How can a small protein grip a surface that offers positive charge, hydroxyl groups and exposed backbone, but few large hydrophobic side chains? That is the problem posed by this site on a GntR family transcriptional regulator from Nocardiopsis. An interface score on modelled structures underlies every outcome here, so both structures and effects are computed, not measured.

The target sequence, possibly a single domain: MTTPLPDGYGPNSRIKEGPEPKYVQLAAILAARIDRGDFPEDTPLPSVAKLQTAYGVSRGTAQRAVSVLAEHGRVRVSNGKGAWPVHT

The starting 79-residue minibinder: SRARYYRRRLRRYFRRFVRRLRRRFPRISGRLIERIAERAIDRLVEEIIRDNFPATEEDMDDVLDWAADIAEDVAKEIL

Predicted complex (target, then binder):
């Protein structure tokens, strides 16, 4: 079961206030950044702590966003070590 | 209000949360741990609402881990 990613977010988008959960927005932004090539081979996504700071979101939001990307097959999570984009 | 709803729901887990904090902060008194726990729950509710986070759909262990990280921040402010 997969949370659909919303349209209208690009790699430079900001998190918007409003009814849409911030974790859905962040997942869409990070997916766009993966597509743009911001995380080349063997480059992990920023840590949860860095995502919180960079996007002004809670820990739960940052973690959930990464989980959504993993559910979509966009990242591979290594326990305690980070999340890496899936390049195909 | 959504704040009261989440606070009431999370209060059911308060003793479980306090036990988790005692393991994480074994040198802090039980009275102070409970004060830290109360403030951490309040901040967690604020973060859930601010982010429109669907807390009712989450695994409670994940939510309590999030609260425990907030509690670490609260403890640093007090100490």
């Amino acid at each position: 079961m997969t949370t659909p990613l919303p349209d209208g977010y690009g790699p430079n988008s900001r998190i918007k206030e409003g009814p849409e959960p911030k974790y859905v927005q962040l997942a869409a932004i990070l997916a766009a950044r993966i597509d743009r090539g911001d995380f080349p081979e063997d480059t992990p996504l920023p840590s949860v702590a860095k995502l919180q700071t960079a996007y002004g979101v809670s820990r739960g939001t940052a973690q959930r966003a990464v989980s959504v990307l993993a559910e979509h097959g966009r990242v591979r999570v290594s326990n305690g070590k980070g999340a890496w984009p899936v390049h195909t | 209000s959504r704040a009261r709803y989440y606070r009431r729901r999370l209060r059911r887990y308060f003793r479980r949360f306090v036990r988790r904090l005692r393991r994480r902060f074994p040198r802090i008194s039980g009275r102070l741990i409970e004060r830290i726990a109360e403030r951490a729950i309040d901040r967690l509710v604020e973060e859930i609402i601010r982010d429109n986070f669907p807390a009712t759909e989450e695994d409670m262990d994940d939510v309590l881990d999030w609260a425990a990280d907030i509690a670490e921040d609260v403890a640093k402010e007090i100490l």

The site joins the target's stretch from E17 to Y23 with a loop and helix running from G56 to R64. The starting design is the first running best, and changes carry forward only where stated.

## Variant 1: R50L

With R50L, in the binder's second helix, predicted affinity falls. R50 forms a backbone hydrogen bond with target K22, whereas the leucine variant cannot be placed reliably on the target. Leucine keeps the same backbone groups, so that bond does not readily explain the loss.

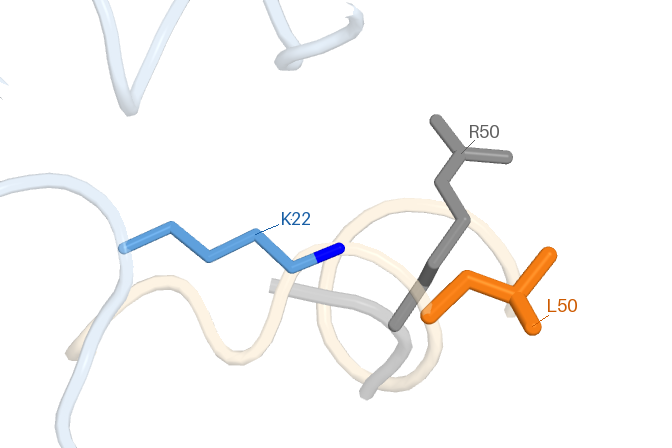
R50L is overlaid on the earlier pose near target K22, with the old side chain gray, the new one orange and target residues blue. Here and below, any dashes link polar atoms that lie close in one sampled model; a bond that most other predictions lack is treated as absent in the text.

## Variant 2: D51W and F53A

Combining D51W and F53A brings a large predicted loss. Binder D51, in the second helix, makes a salt bridge and a backbone hydrogen bond with target K22, and hydrogen bonds to S58 and T61. Loop residue F53 lies against target G60, T61 and R64. The variant has no dependable pose, and either the missing carboxylate or the missing phenyl ring could be responsible.

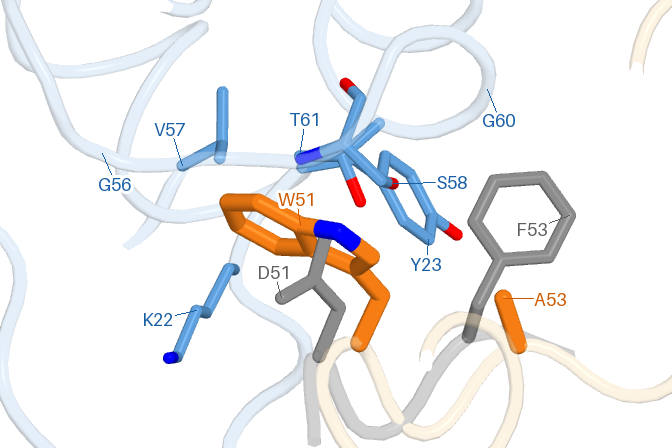
D51W and F53A are overlaid on the earlier pose near target K22, S58, G60 and T61.

## Variant 3: W66Y

Predicted binding is weaker after W66Y, in the binder's third helix. The tryptophan covers target S58 and G60, but with tyrosine the binding geometry becomes uncertain. Glycine leaves the backbone exposed, a surface that may suit a broad indole better than a single ring.

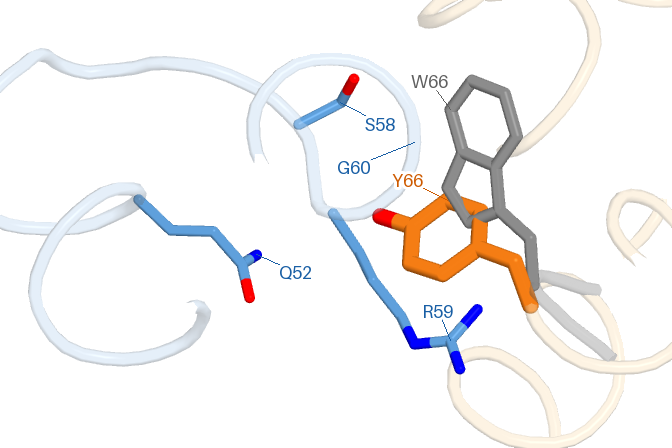
W66Y is overlaid on the earlier pose near target S58, R59 and G60.

## Variant 4: R9L

R9L, in the binder's first helix, raises predicted affinity sharply. Neither side chain touches the target consistently, although binder D59 gains a salt bridge to target R64. The effect is presumably indirect, perhaps through helix packing or less positive charge on a binder approaching a basic site. This variant becomes the running best.

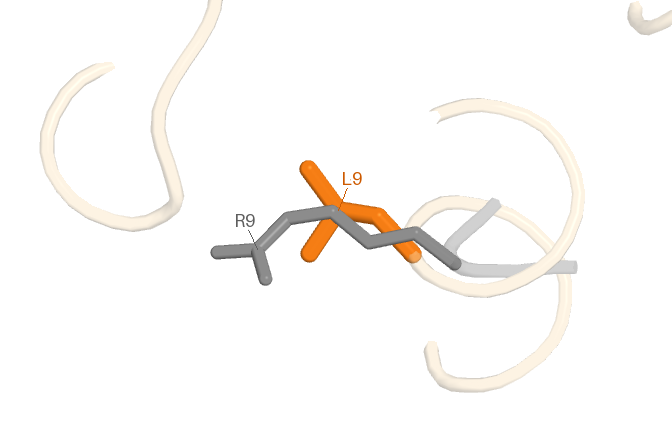
R9L is shown with no target residue close enough to draw.

## Variant 5: E47Q, D51L, N52L and F53M

The predicted effect of E47Q, D51L, N52L and F53M is strongly negative. In the running best, E47 rests against target S58, and loop residue N52 meets target P19 and hydrogen bonds to its backbone. The variant, which also gives up D51's polar network and F53's ring, finds no reliable placement. Leucine side chains cannot replace those hydrogen bonds, but no single change can be blamed.

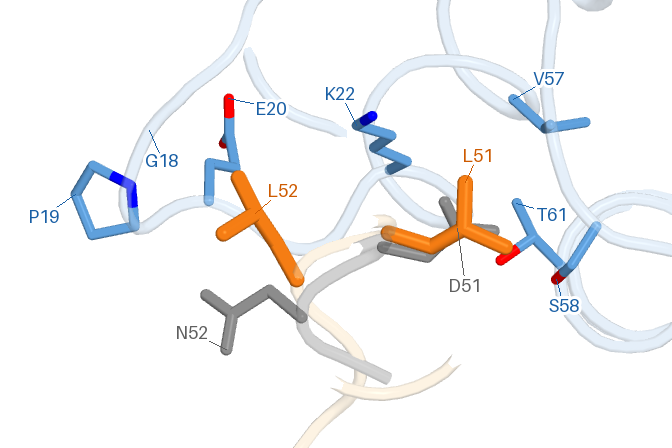
D51L and N52L are overlaid on the earlier pose near target P19, K22, S58 and T61.

## Variant 6: I28L and D62E

Together, I28L and D62E give a predicted gain. Binder loop position 28 has no lasting target contact with either residue. In the third helix, D62 only grazes target R59, whereas E62 lies along target R64 and forms a salt bridge with it. The extra methylene plausibly supplies the reach, though the two changes are not tested separately. Both enter the running best.

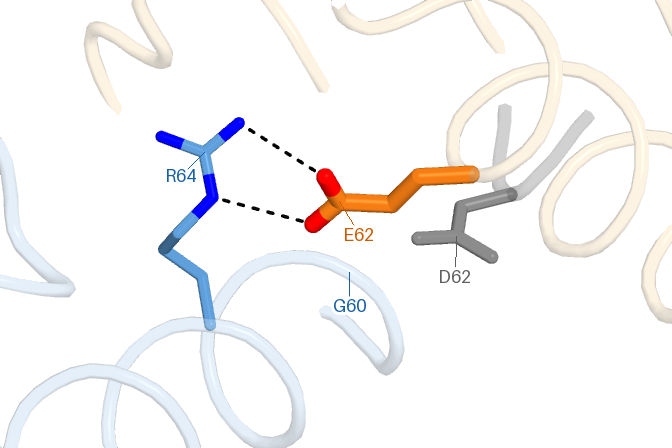
D62E is shown with target G60 and R64.

## Variant 7: D51E, N52D, F53M and D65G

Predicted affinity falls steeply with D51E, N52D, F53M and D65G. The first three alter the binder segment touching target P19, K22 and S58 to R64, while D65 only brushes target R59. The new pose is uncertain. Glutamate preserves the charge at 51 but may be too long for the same hydrogen bonds, a possibility this combination cannot settle.

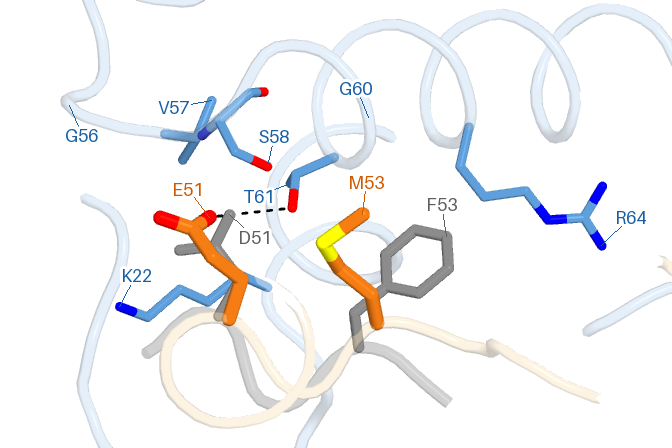
D51E and F53M are shown with target K22, S58, T61 and R64.

## Variant 8: R50V, D51Q, P54Y and D69E

R50V, D51Q, P54Y and D69E make predicted binding much weaker. Beforehand, R50 and D51 engage target K22, loop residue P54 sits against target Y23, and D69 in the third helix pairs with target R59. Afterwards, no arrangement is modelled with confidence. Neutral glutamine cannot form D51's salt bridge, and tyrosine lacks proline's backbone restraint, but their individual costs are unknown.

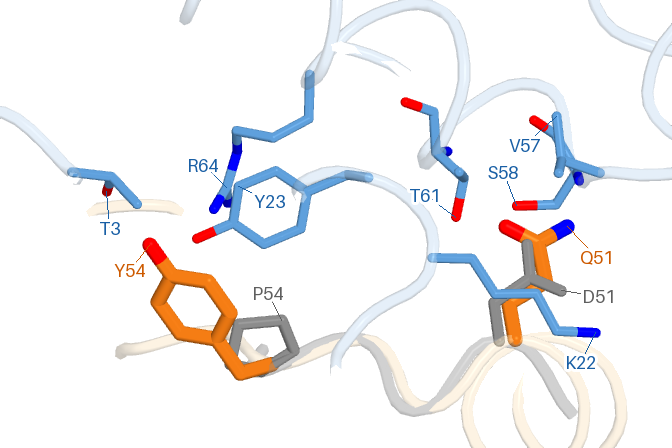
P54Y and D51Q are overlaid on the earlier pose near target K22, Y23, S58 and T61.

## Variant 9: W66Y

W66Y, now made in a binder carrying L9, L28 and E62, produces a large predicted loss. The indole's contact with target S58 and G60 again gives way to an uncertain pose. Seeing this in two backgrounds suggests that aromatic character alone is not enough here.

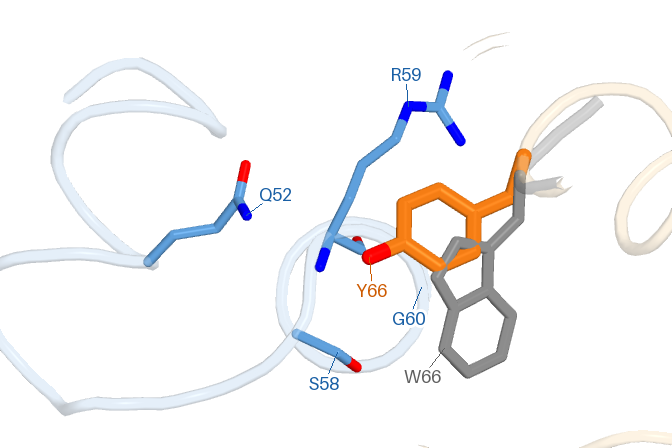
W66Y is overlaid on the running best's pose near target S58, R59 and G60.

## Variant 10: E46R, D59N, D65N and D69G

For E46R, D59N, D65N and D69G, the predicted effect is positive. Binder position 46 stays out of regular contact, N59 trades the salt bridge to target R64 for a glancing touch, and N65 loses a marginal contact with target R59. G69 replaces D69's salt bridge to that arginine with a backbone hydrogen bond, while binder D73, a helical turn along, takes over the charge pairing.

Removing the side chain at 69 may let the arginine settle against the helix, though credit belongs to the whole set. All four changes join the running best.

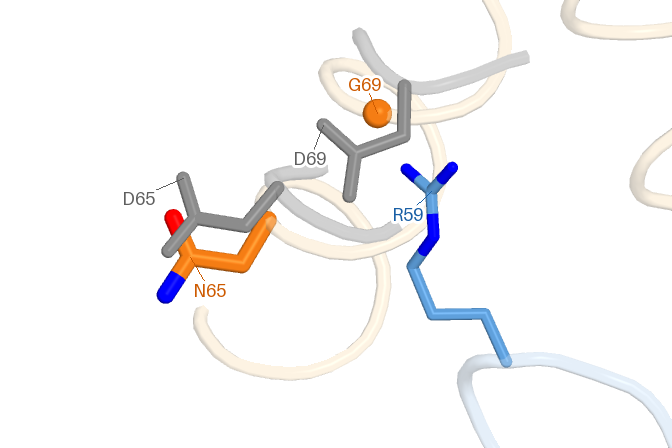
D69G and D65N are shown with target R59.

## Variant 11: W66K

With W66K, predicted affinity drops sharply. The tryptophan's contact with target S58 and G60 is replaced by no well-defined pose. Like tyrosine, lysine offers less flat surface, and it also brings positive charge near target R59.

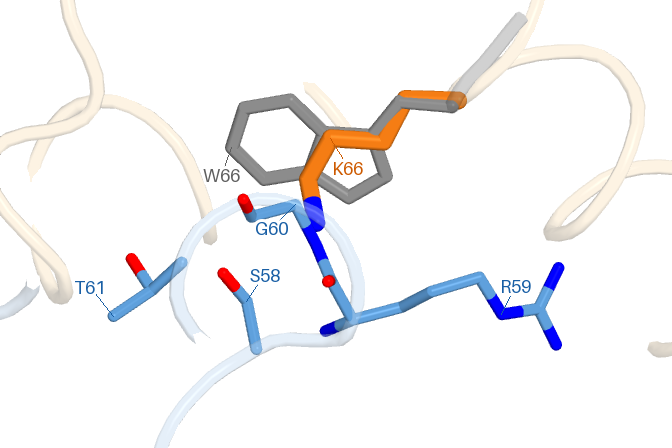
W66K is overlaid on the earlier pose near target S58, R59, G60 and T61.

## Variant 12: E62V

A large predicted loss follows E62V. The salt bridge to target R64 disappears, valine makes no consistent contact, and binder F53 loses its packing against target T61. Together with the shorter aspartate's failure to pair with R64, this suggests that position 62 needs both charge and reach.

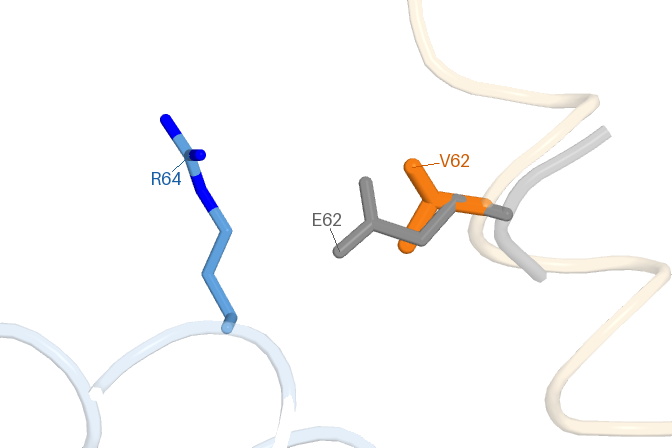
E62V is shown with target R64.

## Variant 13: F53V

F53V leaves predicted binding far weaker. The phenyl ring lies against target T61 and R64, whereas the valine variant has no trustworthy pose. This isolated change suggests that a small hydrophobic group cannot span the two residues, consistent with the earlier combinations that remove the ring.

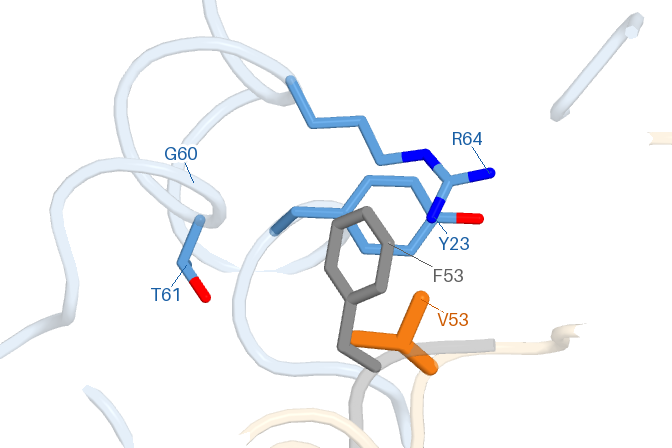
F53V is shown with target Y23, G60, T61 and R64.

## Variant 14: G69P

The predicted effect of G69P is negative. Proline touches target R59, but glycine's backbone hydrogen bond is gone, as is the salt bridge from binder D73. The ring may distort the third helix or displace the arginine from its polar partners.

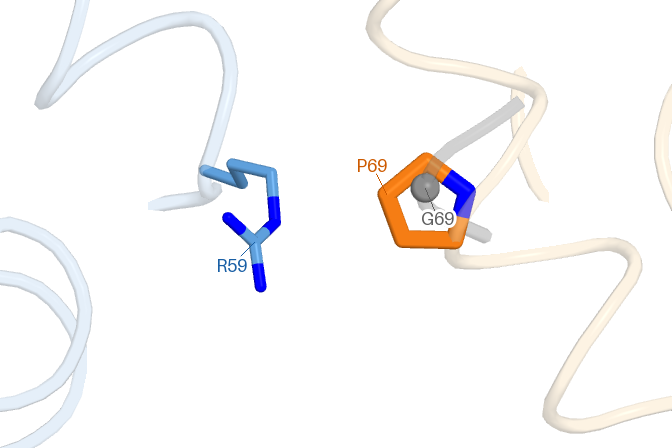
G69P is shown with target R59.

## Variant 15: N52F and F53E

Predicted affinity is much lower with N52F and F53E. Binder N52 now hydrogen bonds to the backbone of target G18 and touches P19, while F53 covers T61 and R64. The variant cannot be positioned with confidence. A possible new charge pair with target R64 apparently does not compensate for losing the amide at 52 and the ring at 53.

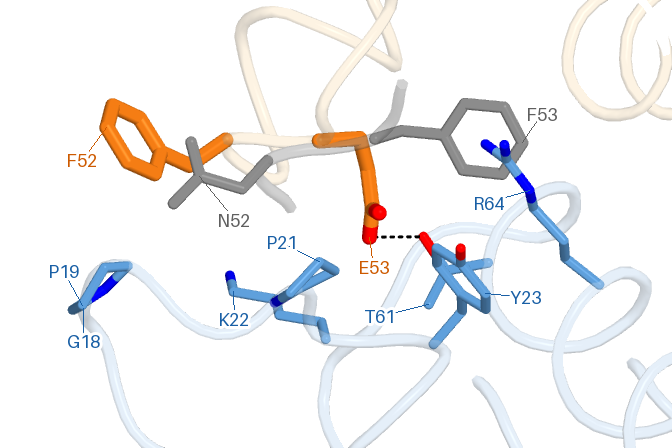
N52F and F53E are shown with target G18, P19, T61 and R64.

## Variant 16: D51Y

D51Y causes a large predicted loss. Aspartate links target K22, S58 and T61, while tyrosine yields no reliable pose. Every variant replacing D51 fares far worse, and this one isolates the position. A compact carboxylate seems best suited to satisfying these neighbouring donors at once.

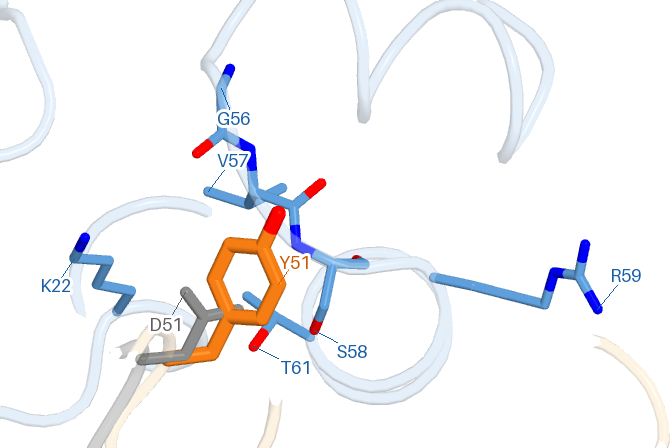
D51Y is overlaid on the earlier pose near target K22, S58 and T61.

## What the target asks of a binder

The overall best is variant 10, carrying R9L, I28L, E46R, D59N, D62E, D65N and D69G. Its interface is modelled confidently, and its predicted binding is far stronger than the starting design's.

Final sequence: SRARYYRRLLRRYFRRFVRRLRRRFPRLSGRLIERIAERAIDRLVREIIRDNFPATEENMDEVLNWAAGIAEDVAKEIL

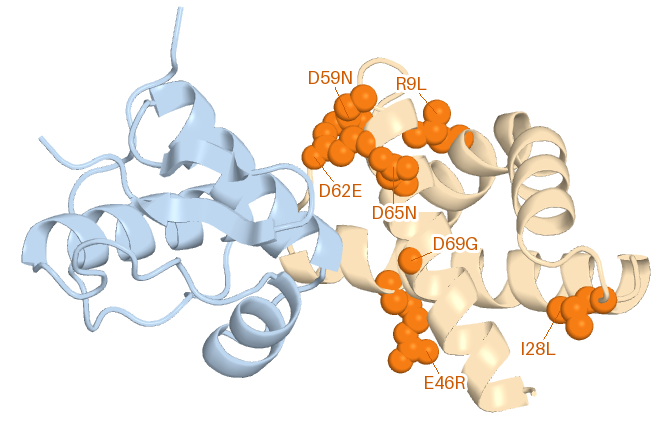
The final complex shows the target in pale blue and the binder in pale orange, with side chains that differ from the start as orange spheres.

The predictions favor precisely placed acids on the binder: D51 for target K22, S58 and T61, E62 for R64, and D73 for R59, with glycine at 69 leaving room. They also favor broad rings, with F53 against target T61 and R64, and W66 over S58 and G60. Binder E47, N52 and P54 complete the interface but are never tested alone. R50 is preferred to leucine despite lying near target K22's like charge, and L9 helps without direct contact.

They disfavor replacing D51, shrinking either ring, removing the acid at 62 or placing proline at 69. Where the acids sit appears to matter more than how many there are, since the best design sheds several yet keeps a partner for each of target K22, R59 and R64.